User: The target is a peptidase inhibitor family I36 protein from Actinokineospora, and the binder is a nanobody.

Target sequence: MRSATRIALGMAMACVLASQLVTPAAAARGTFTFYDDDGGAGVVDPRDNTCYPLGSTVRRVENRTDRQAVLYNSTDCTGKSALVLPPRKGRDIAKVTAVMFVRTRR

Starting nanobody: QLQLVESGGGLVQAGGSLRLSCTASGSPYGMGWFRQGPGKEREFVAYIQVKSGSTYYADSVKGRFTISRDNAKNTLYLQMNSLKSEDTAVYYCAAIGSYRFYSGDVWGKGTRVTVSS

Predicted structure:
């Protein structure tokens, strides 16, 4: 239902009464780059609110996306975040094993 | 573009076993399995770093599931033992990171696993 999907997106986002509409995950624009001792790799246009495991060997990250990169010590993005890395920032890290991308508050 | 194709899902009785496979067409940094149950968000199941071979599991599957990879075939496996009805979900293969920085979706289409009581 194409028209209903558009209407439901708008209506569901406004509804406080828990009228749940499953929406497609939005995606960041840009690249989140991470480095271990062997070199760098990246995630292009990562999905919002999706856990990206990195493993325990990553030592530096660069958030070249338009999202906040929420970094976790857990591999499944559970528990308290270890670091929130704003858009266009990089950081040396120690015990981070996963990342989630969330929209920047206005 | 990196492409992922899952297979191996099906219907199984509780206590049974299944093995999922995922073939990748690129050089991912890591690979993982996620699952999405009915009315639930997609959740992490297992992850392997390709070069180190280090593995990571969600608490709910530790001791029952084993992730592994055949590097020569670029194929990821998930051996699922002692299956429970709570394991019923669509299982997705994912590539985490890429040395080629491809745009687009790095998730497979998923394979359905149904565990009957």
């Amino acid at each position: 239902m194409r028209s209903a999907t558009r209407i439901a997106l708008g209506m569901a986002m406004a509804c406080v009464l828990a009228s749940q509409l499953v929406t497609p995950a939005a995606a960041a624009r840009g690249t989140f780059t991470f480095y271990d001792d062997d070199g760098g790799a990246g995630v292009v246009d990562p999905r919002d609110n999706t856990c990206y495991p990195l493993g325990s060997t990553v030592r530096r990250v660069e958030n070249r996306t338009d999202r906040q990169a929420v970094l976790y010590n857990s591999t499944d993005c559970t528990g308290k975040s270890a670091l929130v890395l704003p858009p266009r920032k990089g950081r040396d890290i120690a015990k981070v094993t996963a990342v989630m991308f969330v929209r920047t508050r206005r | 573009q990196l492409q992922l194709v899952e297979s191996g899902g099906g219907l199984v009785q509780a206590g049974g076993s299944l093995r999922l496979s995922c073939t990748a067409s690129g050089s991912p940094y890591g690979m993982g399995w996620f699952r999405q149950g009915p009315g639930k968000e997609r959740e992490f199941v297992a992850y392997i770093q390709v070069k180190s071979g280090s593995t990571y599991y969600a608490d709910s599957v530790k001791g029952r599931f084993t992730i592994s990879r055949d590097n020569a075939k670029n194929t990821l496996y998930l051996q699922m033992n002692s299956l429970k009805s709570e394991d019923t979900a669509v299982y997705y293969c994912a590539a985490i990171g890429s040395y080629r920085f491809y745009s687009g979706d790095v998730w497979g289409k998923g394979t359905r696993v149904t565990v009957s009581s």

What does the site look like?

Model: It spans strands and loops. The target's strands include Phe34 and the stretch from Gly40 to Val44, while its loops supply acidic Asp36 and Asp38, basic Arg47, and the segment from Tyr52 to Thr57. Numbering is sequential along each chain and follows no antibody scheme. All structures and binding effects here are computed and would need experimental confirmation.

User: Were the binder to carry Gln49Lys, Ile96Leu and Asp105Thr, how would it fare against the starting design?

Model: It is predicted to bind far better, in a shifted pose. Lys49 keeps glutamine's hydrogen bond to target Thr57 and adds salt bridges to target Asp36 and Asp38. Leu96 packs against the target's Phe34 and Val43, whereas isoleucine lies on its Tyr52 and Pro53. Thr105 replaces a glancing contact with target Arg47 by hydrogen bonds to the target backbone at Gly42 and Val44. Any of these could contribute, and all three substitutions carry forward as the running best.

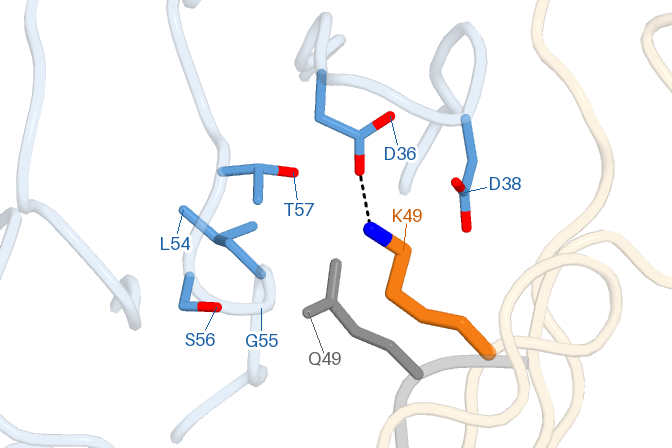
Gln49Lys, with the old side chain gray, the new one orange, and target residues including Asp36, Asp38 and Thr57 blue. These views use one predicted model apiece and draw its polar contacts as dashes; the text counts only contacts that most of the models share.

User: Ser98Tyr with Thr105Asp would impair recognition. True?

Model: True, predicted recognition is greatly impaired. The pose shifts, and Asp105 trades threonine's backbone hydrogen bonds for a salt bridge to target Arg47 and packing on target Tyr52, apparently a poor exchange. Tyr98, like serine, only grazes the target.

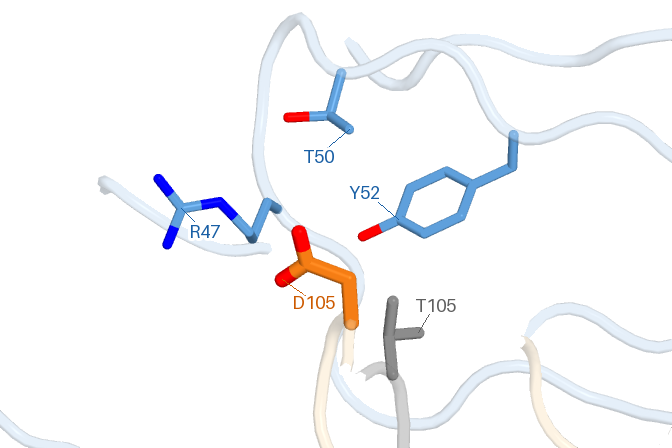
Thr105Asp near target Arg47, Thr50 and Tyr52, with the old binder laid onto the new pose.

User: What happens to binding with Ser98Tyr, Arg100Lys and Thr105Leu?

Model: It is expected to fall sharply. Leu105 rests on target Tyr52 but has no hydroxyl, and the bonds to target Gly42 and Val44 disappear. Binder positions 98 and 100 make little or no contact before or after, so suspicion falls on position 105.

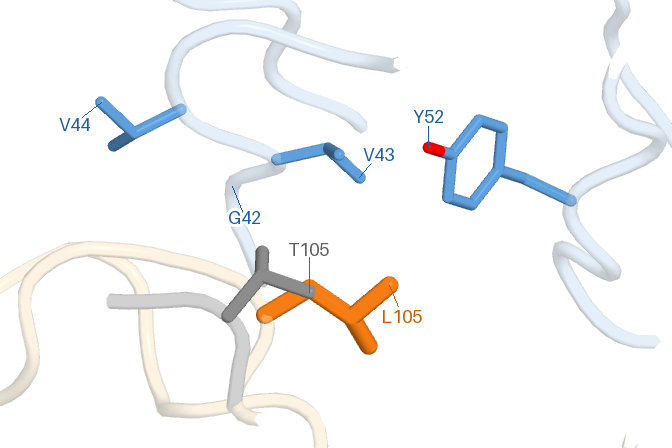
Thr105Leu with target Gly42, Val43, Val44 and Tyr52.

User: Should Leu96Ile, Arg100Lys and Gly104Arg be considered a gain-of-binding mutant?

Model: No, predicted binding is about the same. Where glycine barely reaches the target, Arg104 packs on its Val44 and forms a salt bridge with its Asp45. However, Ile96 leaves target Phe34 and Val43 for Pro53, and binder Gly97 and Thr105 each lose a bond to the target backbone. Lys100 stays unengaged. Gains and losses may cancel, and the running best stands.

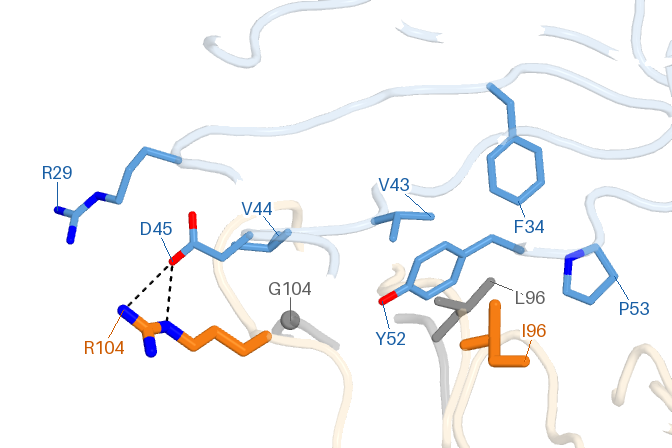
Leu96Ile and Gly104Arg with target Phe34, Val43, Val44, Asp45 and Pro53.

User: Is binding lost with Tyr56Leu and Thr105Trp?

Model: Yes, computed binding declines steeply, and no reliable pose emerges. In the running best, Tyr56 lies against target Gly55 and Ser56 and hydrogen bonds to the latter. Leucine's side chain cannot form such bonds, and tryptophan may be too bulky for threonine's place.

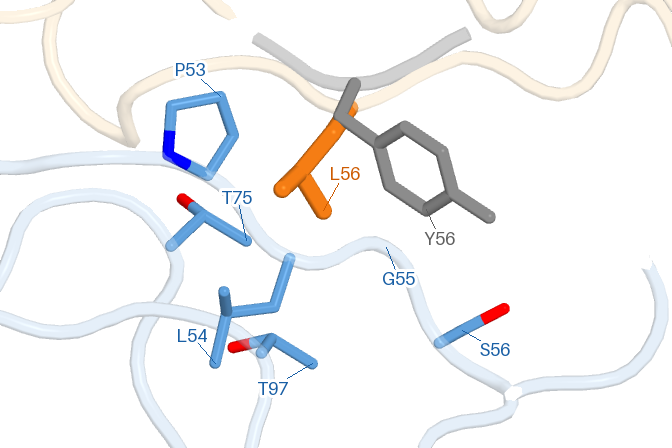
Tyr56Leu with target Gly55, Ser56 and Thr75.

User: How would Tyr56Leu, Gly104Asp and Thr105Ala fare relative to the running best?

Model: Far worse, by prediction. The binder cannot be placed with confidence, so its new contacts are unknown. It loses the hydroxyls of Tyr56 and Thr105, both hydrogen-bonding residues, which may matter more than replacing the barely engaged Gly104.

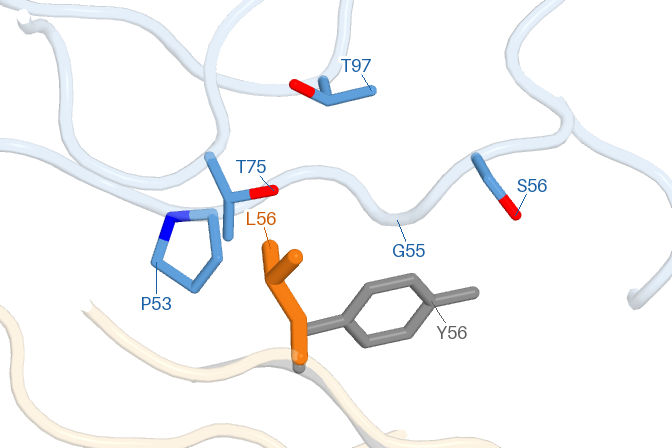
Tyr56Leu laid onto the earlier design's pose, near target Gly55, Ser56 and Thr75.

User: Tyr29Arg, Lys49His and Leu96Glu would impair recognition. True?

Model: True, the modelled impairment is large, with no dependable pose. Binder Tyr29 and Leu96 both normally pack on target Phe34, a nonpolar neighbour that probably suits charged replacements poorly. Histidine, shorter and mostly neutral, is unlikely to keep lysine's salt bridges.

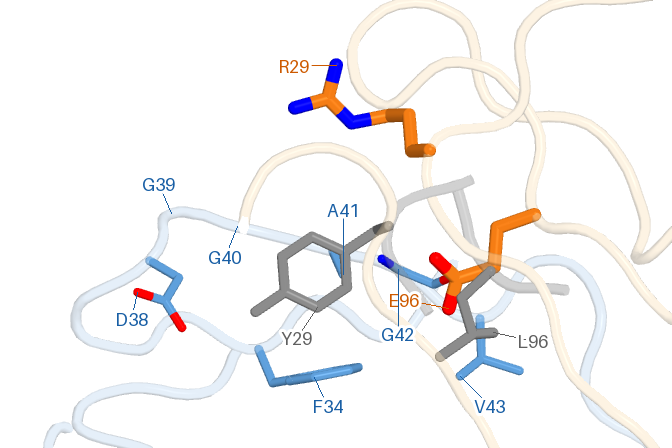
Tyr29Arg and Leu96Glu with target Phe34, Asp38, Ala41 and Val43.

User: What happens to binding in the mutant with Leu96Ile and Thr105Asp?

Model: Predicted binding goes far down. Ile96 again moves from target Phe34 and Val43 to Pro53, while Asp105 loses threonine's backbone bonds and finds no steady partner. Leu96Ile also appears in the neutral mutant, which points toward Thr105Asp, although Arg104 may mask a cost there.

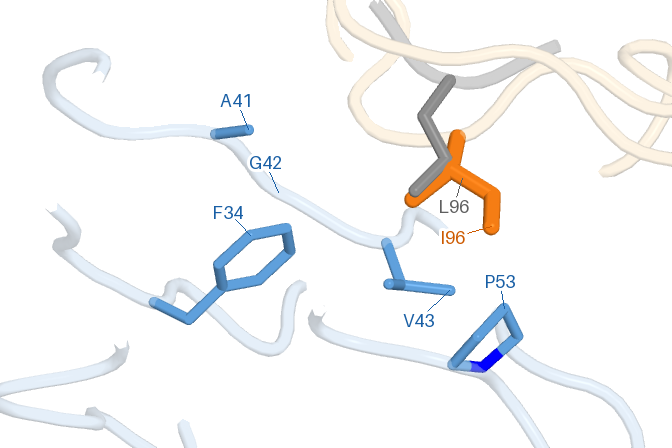
Leu96Ile with target Phe34, Val43 and Pro53.

User: Does Tyr99Phe with Gly104Ala count as a gain of binding?

Model: No, it is predicted to bind worse. Tyr99 packs on target Thr33, Tyr35, Gly40 and Ala41 and pairs its backbone with that of Gly40, whereas Phe99 merely brushes that glycine. Binder Gly97 also loses its backbone bond to target Gly42. Ala104, like glycine, hardly touches target Val44. Either substitution might disturb how this binder loop lies along the strand.

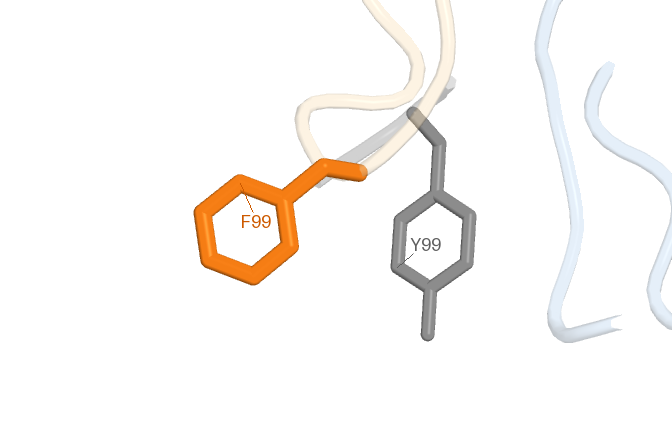
Tyr99Phe, with the old binder laid onto the new pose and no target residue close enough to draw.

User: Is binding lost with Tyr47His, Tyr56Lys and Ser98Arg?

Model: Yes, a large decline is predicted, and the pose is uncertain. The mutant replaces the binder rings that cover target Pro53, Gly55 and Ser56, and puts a long, charged residue at the barely engaged position 98. Lost aromatic packing is a plausible cause.

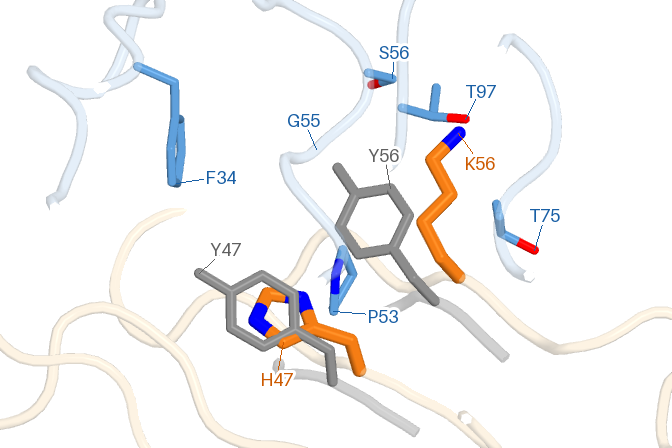
Tyr56Lys and Tyr47His with target Pro53, Gly55 and Ser56.

User: Were the binder to carry Tyr56Val, Leu96Phe and Thr105Val, how would it fare?

Model: It is expected to do far worse. Val56 touches target Thr75 instead of Gly55 and Ser56, and Phe96 leaves target Phe34 and Val43 for Tyr52 and Pro53. Val105, shaped like threonine but without its hydroxyl, packs on target Val43 and Tyr52 and loses the backbone bonds. The new nonpolar contacts seem unable to replace the old packing and hydrogen bonds.

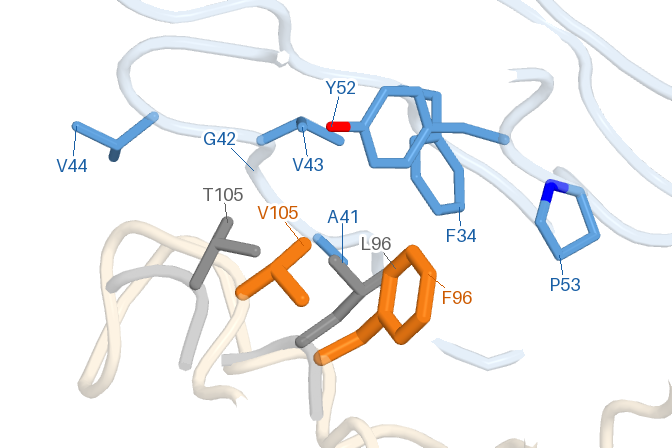
Leu96Phe and Thr105Val with target Phe34, Val43, Tyr52 and Pro53.

User: Ser98Thr with Thr105Tyr would impair recognition. True?

Model: True, and severely so in the prediction. Thr98 remains as peripheral as serine. Tyr105 settles on target Val43 and Tyr52 without threonine's backbone bonds, and binder Ser52 and Tyr56 lose hydrogen bonds to target Asp38 and Ser56, respectively. The larger ring may unsettle the wider interface.

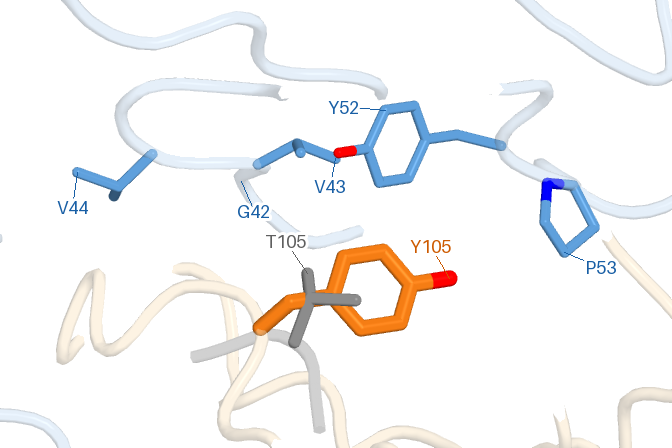
Thr105Tyr with target Gly42, Val43, Val44 and Tyr52.

User: What happens to binding with Tyr29Phe and Phe101Ser?

Model: It is predicted to go up, and both substitutions join the running best. Phe29 keeps tyrosine's packing on target Phe34, Asp38, Gly40 and Ala41 but gives up the hydrogen bond to target Asp36. Binder Ser52 gains a backbone hydrogen bond to target Asp38. Position 101 has no steady contact either way. The contacts do not fully explain the gain, and neither substitution can be credited alone.

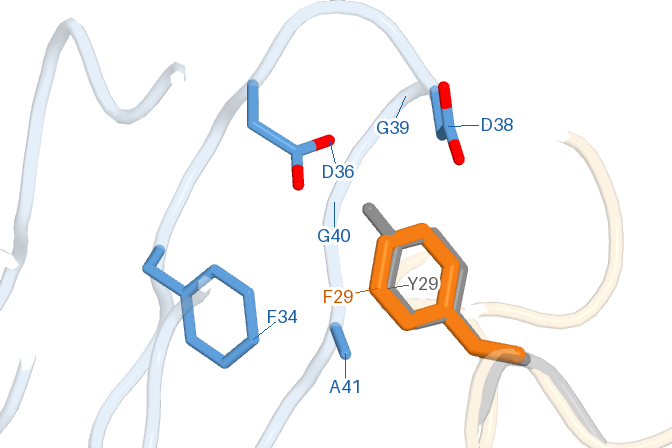
Tyr29Phe with target Phe34, Asp36, Asp38 and Ala41.

User: Should Phe29Leu, Lys49Tyr and Gly97Asn be considered a gain-of-binding mutant?

Model: No, computed binding drops heavily, leaving no trustworthy pose. The mutant removes the ring lying on target Phe34 and the charge paired with target Asp36 and Asp38. It also adds a side chain where binder Gly97 meets the backbone of target Gly42, which might crowd that pairing.

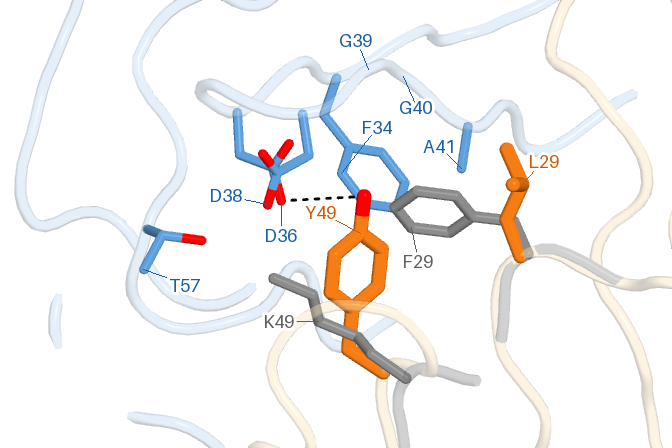
Lys49Tyr and Phe29Leu with target Phe34, Asp36, Asp38 and Thr57.

User: Is binding lost with Phe29Tyr, Leu96Trp and Tyr99Gly?

Model: Yes, modelled binding is much weaker. Tyr29 regains its bond to target Asp36, but Trp96 leaves target Phe34, Ala41 and Val43 for Tyr52 and Pro53. Gly99 loses tyrosine's broad packing and its backbone bond to target Gly40. Binder Thr105 loses its bonds too, suggesting that the loop loosens from the strand.

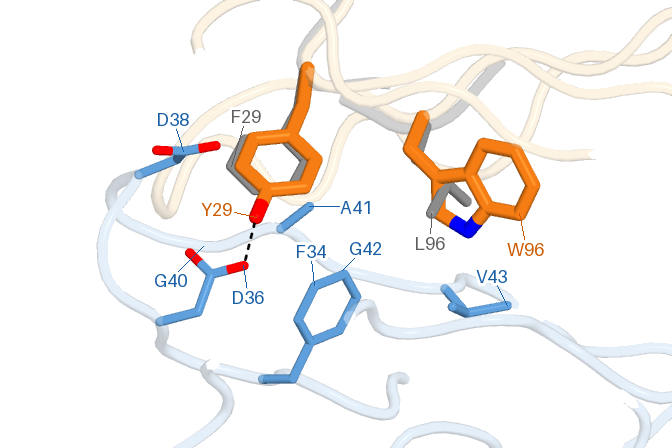
Phe29Tyr and Leu96Trp with target Phe34, Asp36, Ala41 and Val43.

User: How would Phe29Tyr with Lys49Gln fare relative to the running best?

Model: It is predicted to fare far worse, with no settled pose. Both substitutions restore starting residues. Tyr29 is accommodated in the previous running best, so the likelier cause is that neutral glutamine cannot form lysine's salt bridges to target Asp36 and Asp38.

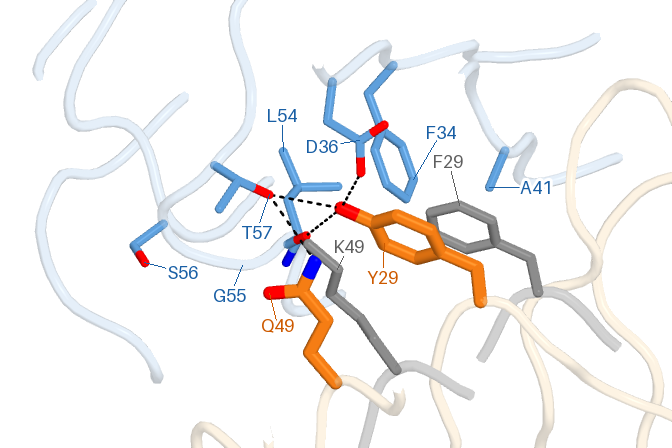
Phe29Tyr and Lys49Gln with target Phe34, Asp36 and Thr57.

User: Tyr47Thr with Ser52Gly would impair recognition. True?

Model: True, predicted recognition suffers greatly, and the binder's placement is unclear. Threonine may be too short to cover target Pro53 as Tyr47 does, and glycine lacks the hydroxyl that Ser52 offers target Asp38.

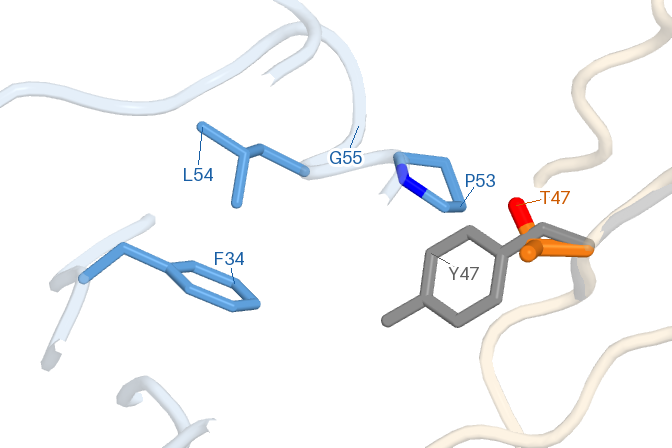
Tyr47Thr laid onto the earlier design's pose, near target Pro53, Leu54 and Gly55.

User: What happens to binding with Lys49Arg and Ser98Met?

Model: It is expected to drop steeply, and there is no reliable pose to show why. Arginine keeps the charge, but its broader tip may not fit among target Asp36, Asp38 and Thr57. Alternatively, methionine may crowd the strand that Ser98 only skims.

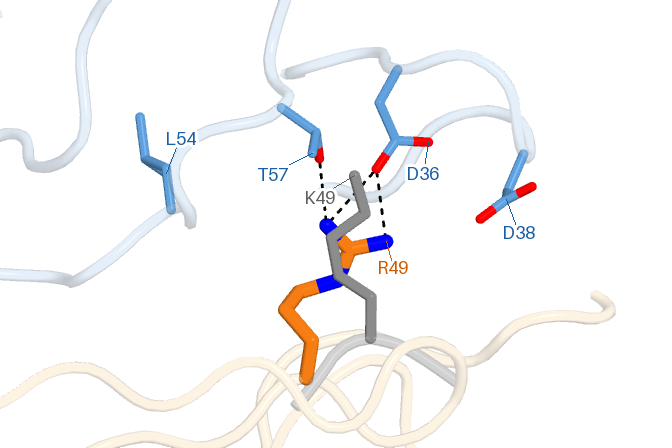
Lys49Arg with target Asp36, Asp38, Leu54 and Thr57.

User: Do Tyr56Leu, Leu96Ser and Gly104Tyr make a gain-of-binding mutant?

Model: No, the predicted loss is large, and the pose is unresolved. Leu56 lacks tyrosine's hydroxyl for bonding to target Ser56, and small, polar Ser96 probably cannot cover target Phe34, Ala41 and Val43. The effect of added bulk at the barely engaged position 104 is unknown.

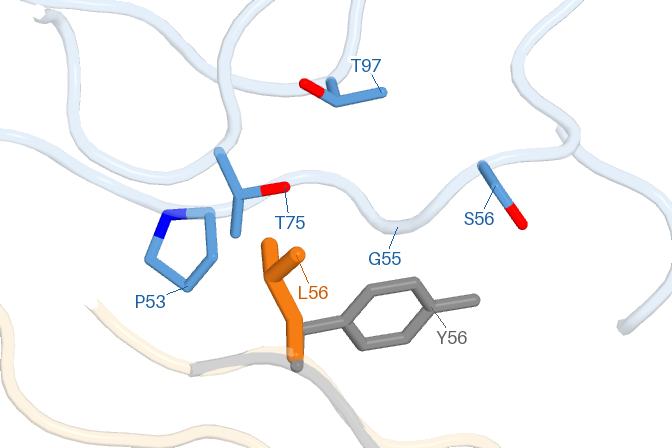
Tyr56Leu laid onto the earlier design's pose, beside target Pro53, Gly55 and Ser56.

User: Which design is best overall?

Model: The one carrying Tyr29Phe, Gln49Lys, Ile96Leu, Phe101Ser and Asp105Thr. It is predicted to bind far better than the start, with a confidently modelled interface.

Final sequence: QLQLVESGGGLVQAGGSLRLSCTASGSPFGMGWFRQGPGKEREFVAYIKVKSGSTYYADSVKGRFTISRDNAKNTLYLQMNSLKSEDTAVYYCAALGSYRSYSGTVWGKGTRVTVSS

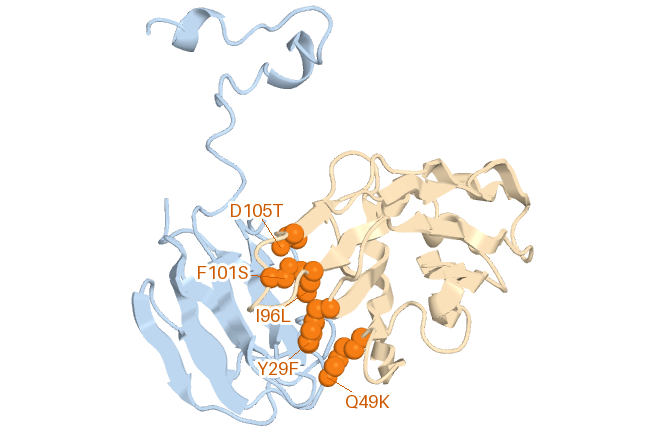
The whole final complex, with the target pale blue, the binder pale orange, and side chains that differ from the start as orange spheres.

User: What does this target want from a binder?

Model: The predictions favor a binder loop lying along the target strand from Gly40 to Val44. Binder Gly97 and Tyr99 pair with its backbone, and small, polar Thr105 adds hydrogen bonds. Leucine at 96 and an aromatic ring at 29 cover the nonpolar patch around target Phe34. At the target's acidic Asp36 and Asp38, the predictions favor Lys49, supported by Ser52, while binder Tyr47 and Tyr56 cover target Pro53, Gly55 and Ser56.

They disfavor mutants that replace Lys49, Tyr47, Tyr56 or Tyr99, or put acidic, nonpolar or bulky residues at 105. Mutants that draw position 96 or 105 toward target Tyr52 and Pro53 bring no predicted gain. Because the substitutions come in groups, each preference for a single position remains an inference.